# Substitutions in a minibinder against a PAS fold-3 domain

The starting design is a helical minibinder of 81 residues, modelled against a PAS fold-3 domain-containing protein.

Starting design: MSEREEEAVRKAIEIARRRFEEGKSFRDVQIELLELLAEYVVFMDPSELFRRVAEGAGDDEELKEIVYRFYPDAVEEAAEE

Target sequence: MNRVLNIRKVGFYCWDITNDRFYLDEICAEFFGISLKQAMQGISIFQMLEKVDIDHRNRVIETALLTLKAASFYDQEYAVRRSDGSILWVRTLGRYLVDEENIPFKRLGTMEEISPPDLRH

This is the structural model for those sequences.
Amino acid sequence: MNRVLNIRKVGFYCWDITNDRFYLDEICAEFFGISLKQAMQGISIFQMLEKVDIDHRNRVIETALLTLKAASFYDQEYAVRRSDGSILWVRTLGRYLVDEENIPFKRLGTMEEISPPDLRH
Amino acid sequence: MSEREEEAVRKAIEIARRRFEEGKSFRDVQIELLELLAEYVVFMDPSELFRRVAEGAGDDEELKEIVYRFYPDAVEEAAEE
């Protein structure tokens, strides 16, 4: 009897908003097809958005803007298109850290690979 | 289509220049550029937008600083040419 265990890979990220740099661990970097060098140097939100499937990009941008302005919890599911043409669906969770004036300066969170949404409807 | 793309580049340059002419913060520019992309996402990838801004900057070091901040590959590629 052959049973496949469905083990979720979960990675960690930090978005330094002040300097606009996403720092990704090895798991998150793999999801986006980003080299470890880029993940350690950090990439901007605009470079991250380039990798988001064009059909999801507007919603991802709008949610980033809305949650940034409200310092509210981030929870989005979207497809990532990697340079080899492969597509990976991720769920990104995060919460904002605010300074003493309630201005967000970082978002910390996780990314998890998920099934495409048509398999869940 | 080409008119929409030229409009987006023109607006991005205006937004970036406000950082240096009106004293806006990098966060203000970041937010305004995200709002611009949300409007034009169907017609222009972020990489193409910043590449064309860098090309339009010529020797304007202030605009190149903004591009380097938000899309350094576009500046590094332009410098190789």

The binder's second helix lays L33, L34 and L37 across a hydrophobic patch formed by target I45, F46, I61 and L65. Its third helix meets target F46 and E50, while its fourth reaches target D20, S44 and F46. All structures and binding outcomes here come from computation, not from measurement.

Each candidate is compared with the running best, initially the starting design. Substitutions always refer to the binder.

## P72Q

What does glutamine do in place of this helix 5 proline?

Prediction: P72Q is computed to be strongly unfavorable. The proline only grazes target Q47, yet the candidate cannot be placed reliably on the target. The contacts do not explain the loss.

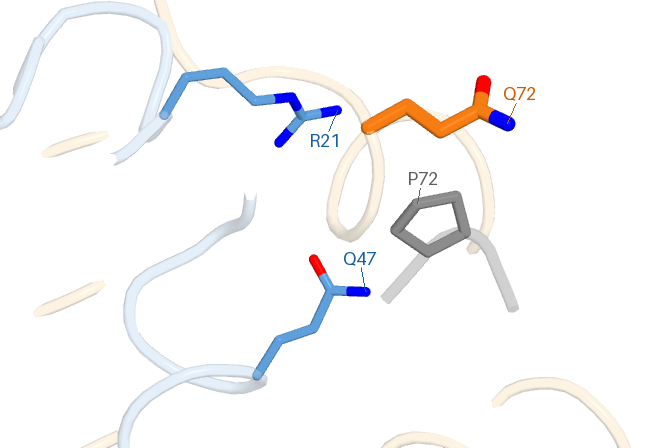
P72Q overlaid on the earlier pose, with the old side chain gray, the new one orange, and target R21 and Q47 blue. Here and below, any dashes link polar atoms that lie close in one sampled model; the text follows the consensus of the predictions, so the two can differ.

## Q30M

How does methionine fare at position 30 in helix 2?

Prediction: Q30M is predicted to be very harmful in the starting design. Glutamine rests against target D20 and hydrogen-bonds to it. Methionine leaves the binding pose uncertain, perhaps because this design depends on that bond.

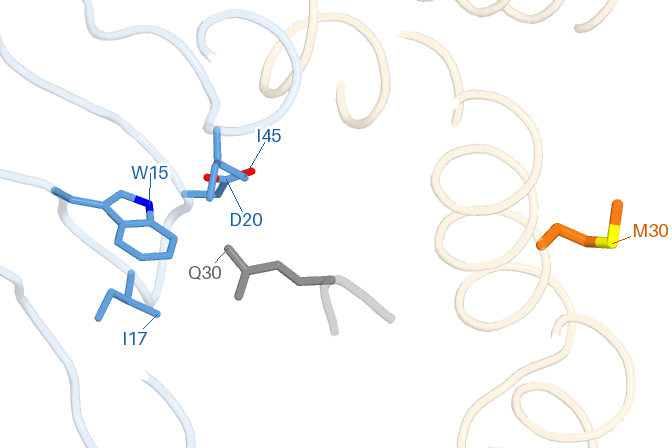
Q30M overlaid on the earlier pose, near target W15, I17, D20 and I45.

## A38Y

What follows when this helix 2 alanine becomes tyrosine?

Prediction: A38Y is predicted to be harmless, without a clear gain, and is not kept. Alanine touches target I61 and hydrogen-bonds through its backbone to target N58. Tyrosine lies against target N58, I61 and E62, but binder L34 loses contact with I61, possibly an even trade.

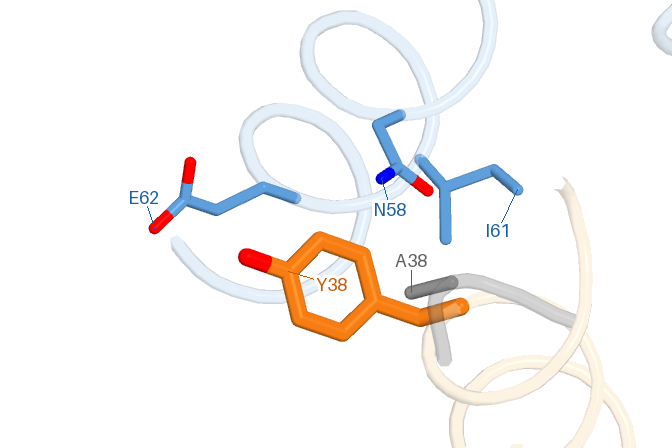
A38Y with target N58, I61 and E62.

## L34Q

What happens with a polar side chain at position 34 in helix 2?

Prediction: L34Q is computed to be highly unfavorable. Leucine nestles among target I45, F46, I61 and L65, whereas glutamine yields no dependable pose. Burying an amide among these nonpolar groups is probably costly.

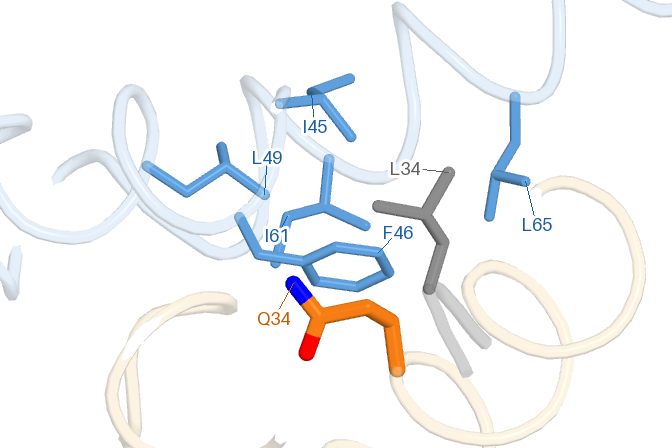
L34Q superimposed on the earlier pose, among target I45, F46, I61 and L65.

## I31K

How does lysine compare with this helix 2 isoleucine?

Prediction: I31K is predicted to be very harmful. Isoleucine only brushes target L65, L68 and K69, but with lysine the placement becomes uncertain. A positive charge may be ill suited to two leucines and another lysine.

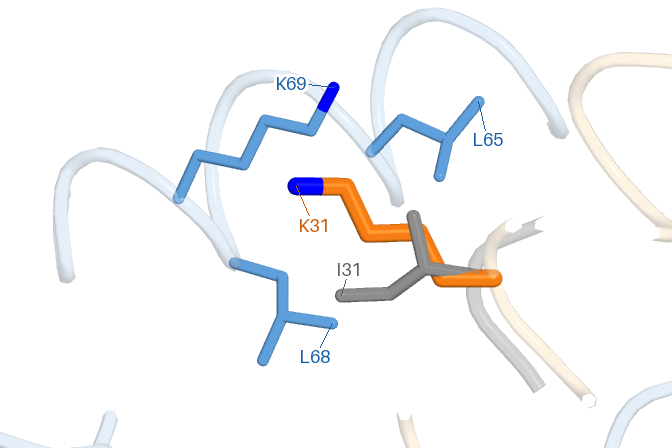
I31K overlaid on the earlier pose, beside target L65, L68 and K69.

## F70N

What comes of exchanging this helix 4 ring for an amide?

Prediction: The computed effect of F70N is strongly unfavorable. Phenylalanine presses against target D20 and F46, with a backbone hydrogen bond to target S44. Asparagine gives no convincing complex, plausibly because it covers F46 poorly.

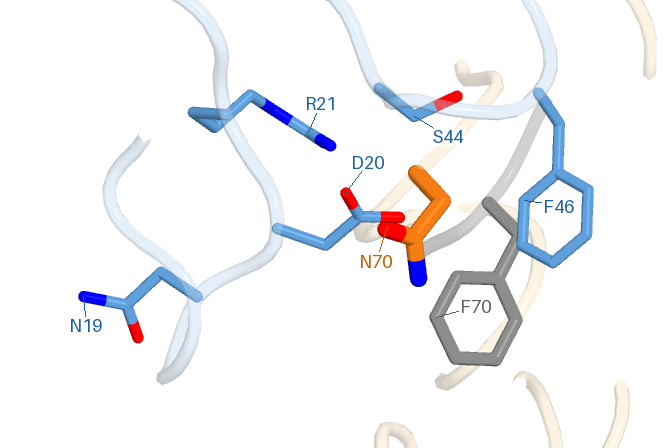
F70N superimposed on the earlier pose, near target D20, S44 and F46.

## D45S

What does serine do in the loop before helix 3?

Prediction: D45S is predicted to be helpful, and this candidate becomes the running best. Aspartate forms a salt bridge with target R57 but also sits against the negative target E50. Serine hardly touches either. Binder P46 gains packing against R57 and binder S47 against E50, while binder R69 loses a hydrogen bond to the target N19 backbone. Relief of charge repulsion may outweigh the lost bonds.

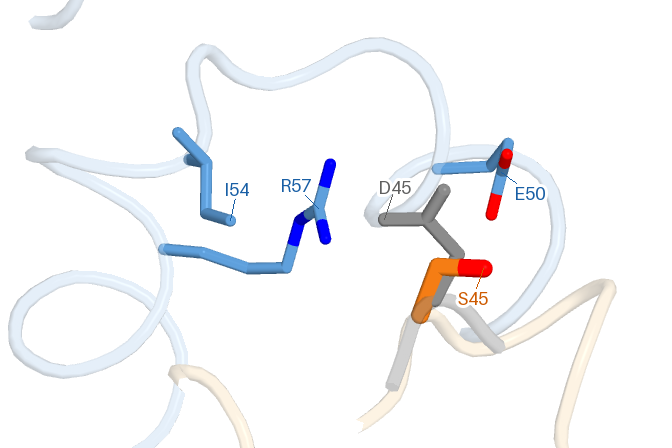
D45S with target E50, I54 and R57.

## P46M

How does methionine fare at the start of helix 3?

Prediction: P46M is computed to be highly unfavorable. Proline fits against target F46, L49, E50 and R57, and its replacement leaves no reliable pose. The compact, rigid ring may both suit this surface and set the start of the helix.

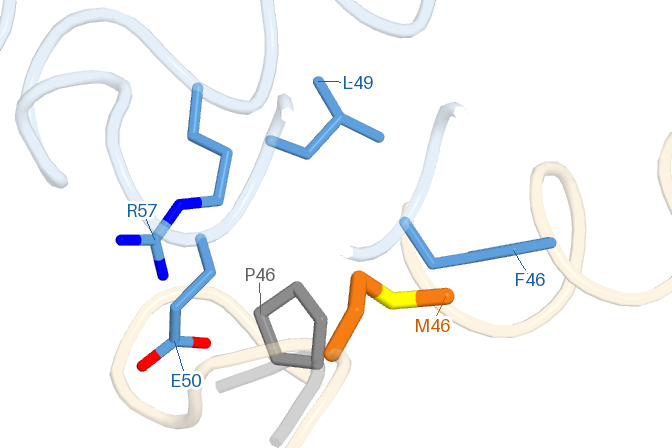
P46M overlaid on the earlier pose, beside target F46, L49, E50 and R57.

## Q30M with S45 present

What does methionine at position 30 do in the design carrying D45S?

Prediction: Here Q30M is computed to be favorable, and it joins D45S in the running best. Methionine gives up the hydrogen bond to target D20 but still touches it, adding target W15, I45 and F46. Binder I31 and L37 gain contacts with target L68 and I61, respectively. Binder R69 loses its bond to the target T18 backbone and approaches the like-charged target R21.

Broader hydrophobic packing probably supplies the gain. Only D45S separates this candidate from the earlier Q30M, so serine may steady the complex enough to make the glutamine's bond dispensable.

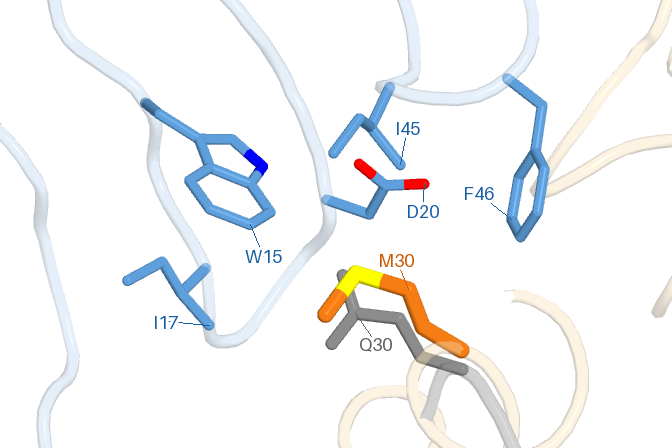
Q30M with target W15, I17, D20, I45 and F46.

## A38S

What does a hydroxyl at position 38 change?

Prediction: A38S is computed to be about neutral, so alanine stays. Serine hydrogen-bonds to target N58 and E62 but lacks alanine's packing against target I61. These changes may cancel.

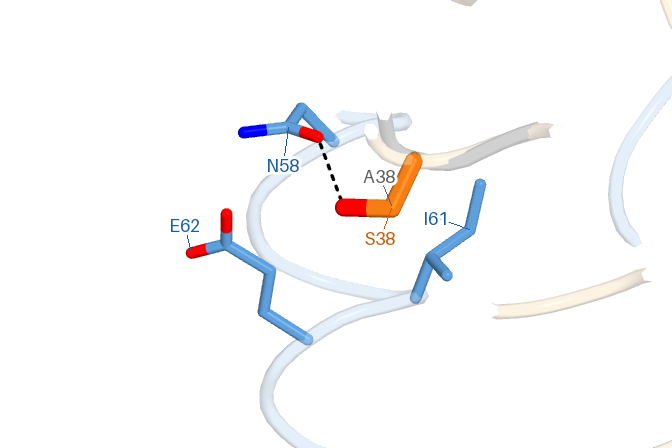
A38S beside target N58, I61 and E62.

## D73E

What happens when this acidic side chain in helix 5 is lengthened?

Prediction: D73E is predicted to be harmless but no real advance, and is not carried forward. Aspartate skims target Q47, while glutamate hydrogen-bonds to it. Binder F26 also gains contact with target N19 and D20. Competition from water may limit the new bond's value.

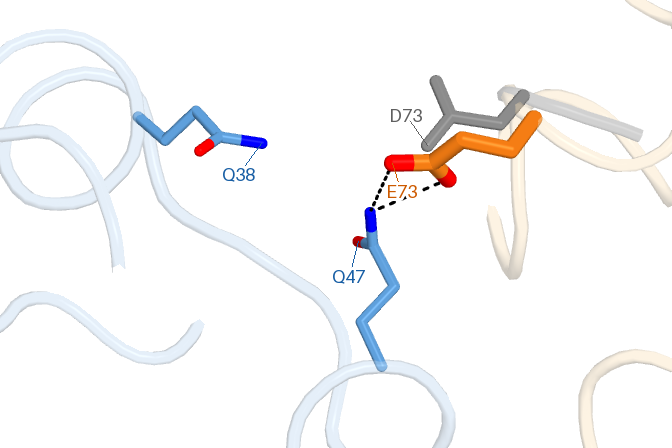
D73E with target Q38 and Q47.

## S45W

How does tryptophan compare with the loop serine?

Prediction: S45W is predicted to be severely harmful. Serine makes only glancing contact with target E50 and R57, and tryptophan gives no trustworthy placement. Its bulk probably crowds the spot where helix 3 meets the target.

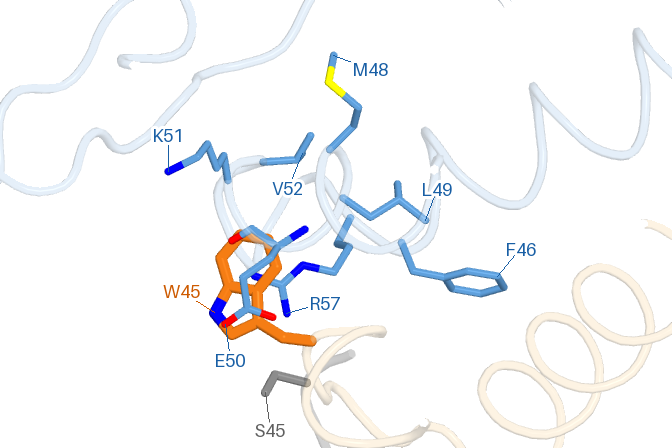
S45W superimposed on the earlier pose, near target L49, E50, K51 and R57.

## L34W

What does a larger hydrophobic residue do at position 34?

Prediction: L34W is computed to be strongly unfavorable. Tryptophan keeps leucine's partners and adds target W15 and A64, while target I61 loses contact with binder A38 and gains binder V41. The ring may disturb the fit of helix 2 despite touching more residues.

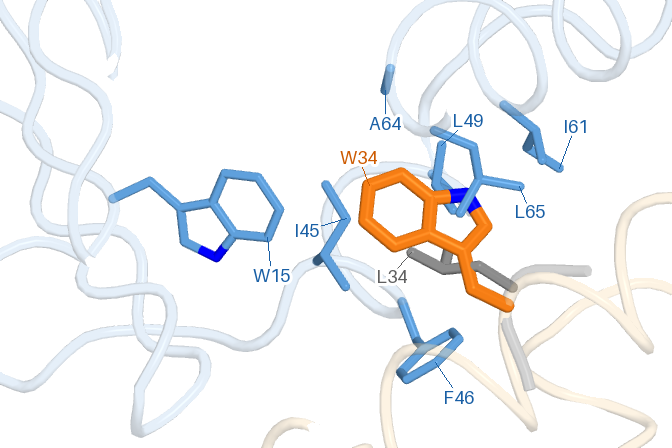
L34W among target W15, I45, F46, I61, A64 and L65.

## E35G

What follows when this helix 2 glutamate becomes glycine?

Prediction: The predicted effect of E35G is very harmful. Glutamate leans on target L65, and with glycine the pose is uncertain. Lost packing and glycine's tendency to destabilize helices could both contribute.

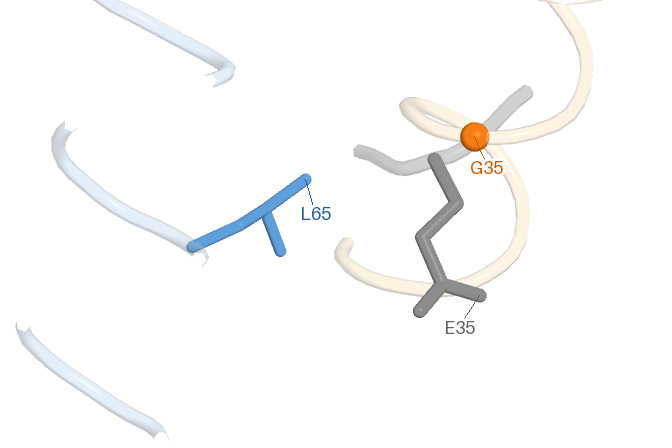
E35G overlaid on the earlier pose, beside target L65.

## A38R

How does arginine fare at position 38?

Prediction: A38R is predicted to be harmless, leaving the running best unchanged. Arginine retains the backbone bond to target N58 and the contact with target I61, adding target E62 and L65. This site seems to have spare room but little reward for filling it.

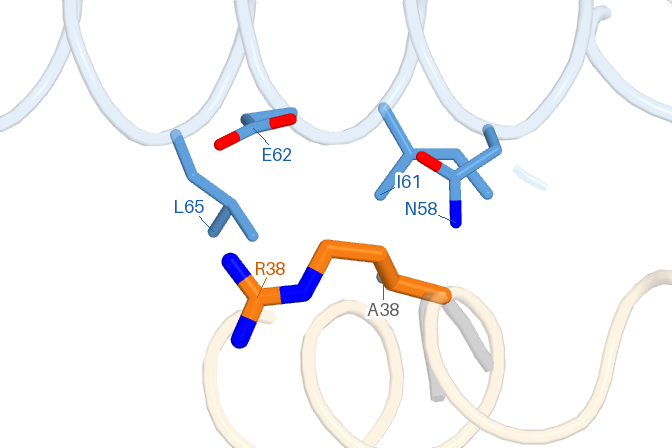
A38R with target N58, I61, E62 and L65.

## F70I

What does a branched aliphatic side chain do at position 70?

Prediction: F70I is computed to be roughly neutral and is not adopted. Isoleucine keeps the contact with target F46 and the backbone bond to target S44, but loses target D20. Binder F26 gains target N19 and D20, binder M30 trades target I45 for I17, and binder R69 no longer sits close to the charge of target R21. Alongside F70N, this suggests that hydrophobicity matters more here than aromaticity.

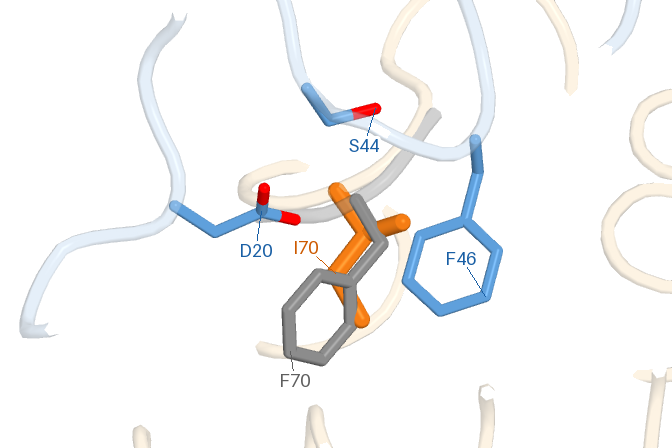
F70I with target D20, S44 and F46.

## The overall best design

The best design carries D45S and Q30M, a pair computed to be strongly favorable relative to the start.

Final sequence: MSEREEEAVRKAIEIARRRFEEGKSFRDVMIELLELLAEYVVFMSPSELFRRVAEGAGDDEELKEIVYRFYPDAVEEAAEE

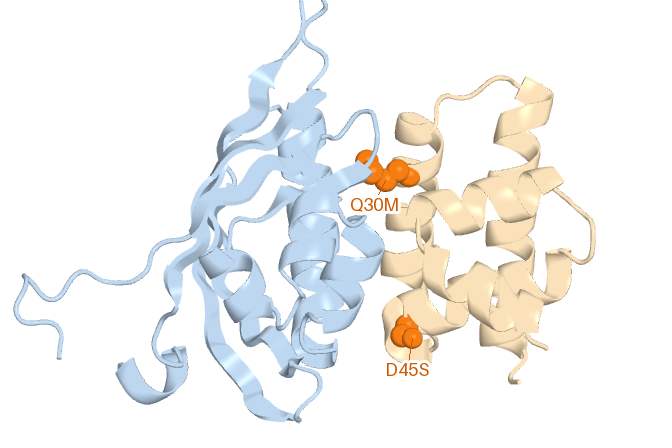
The final complex, with the target pale blue, the binder pale orange, and the side chains from Q30M and D45S as orange spheres.

## What this target wants from a binder

The predictions favor well-fitted hydrophobic cover over target F46 and its neighbors I45, I61 and L65. Binder M30, L33, L34, L37, P46, F50, F70 and Y71 supply it, though L33, L37, F50 and Y71 are untested by substitution. Position 34 favors leucine over polar glutamine or bulky tryptophan, position 46 favors proline over methionine, and position 70 accepts either phenylalanine or isoleucine.

Beside target E50, the predictions favor small, uncharged serine at binder position 45. Methionine at position 30 is favored with that serine present, but strongly disfavored with the original aspartate. Binder position 38 tolerates varied side chains, and position 73 accepts either acid.

The other binder changes to avoid, by these predictions, are lysine at 31, glycine at 35, tryptophan at 45, asparagine at 70 and glutamine at 72. Several replace residues that scarcely touch the target, so light contact does not mean a position is free to change.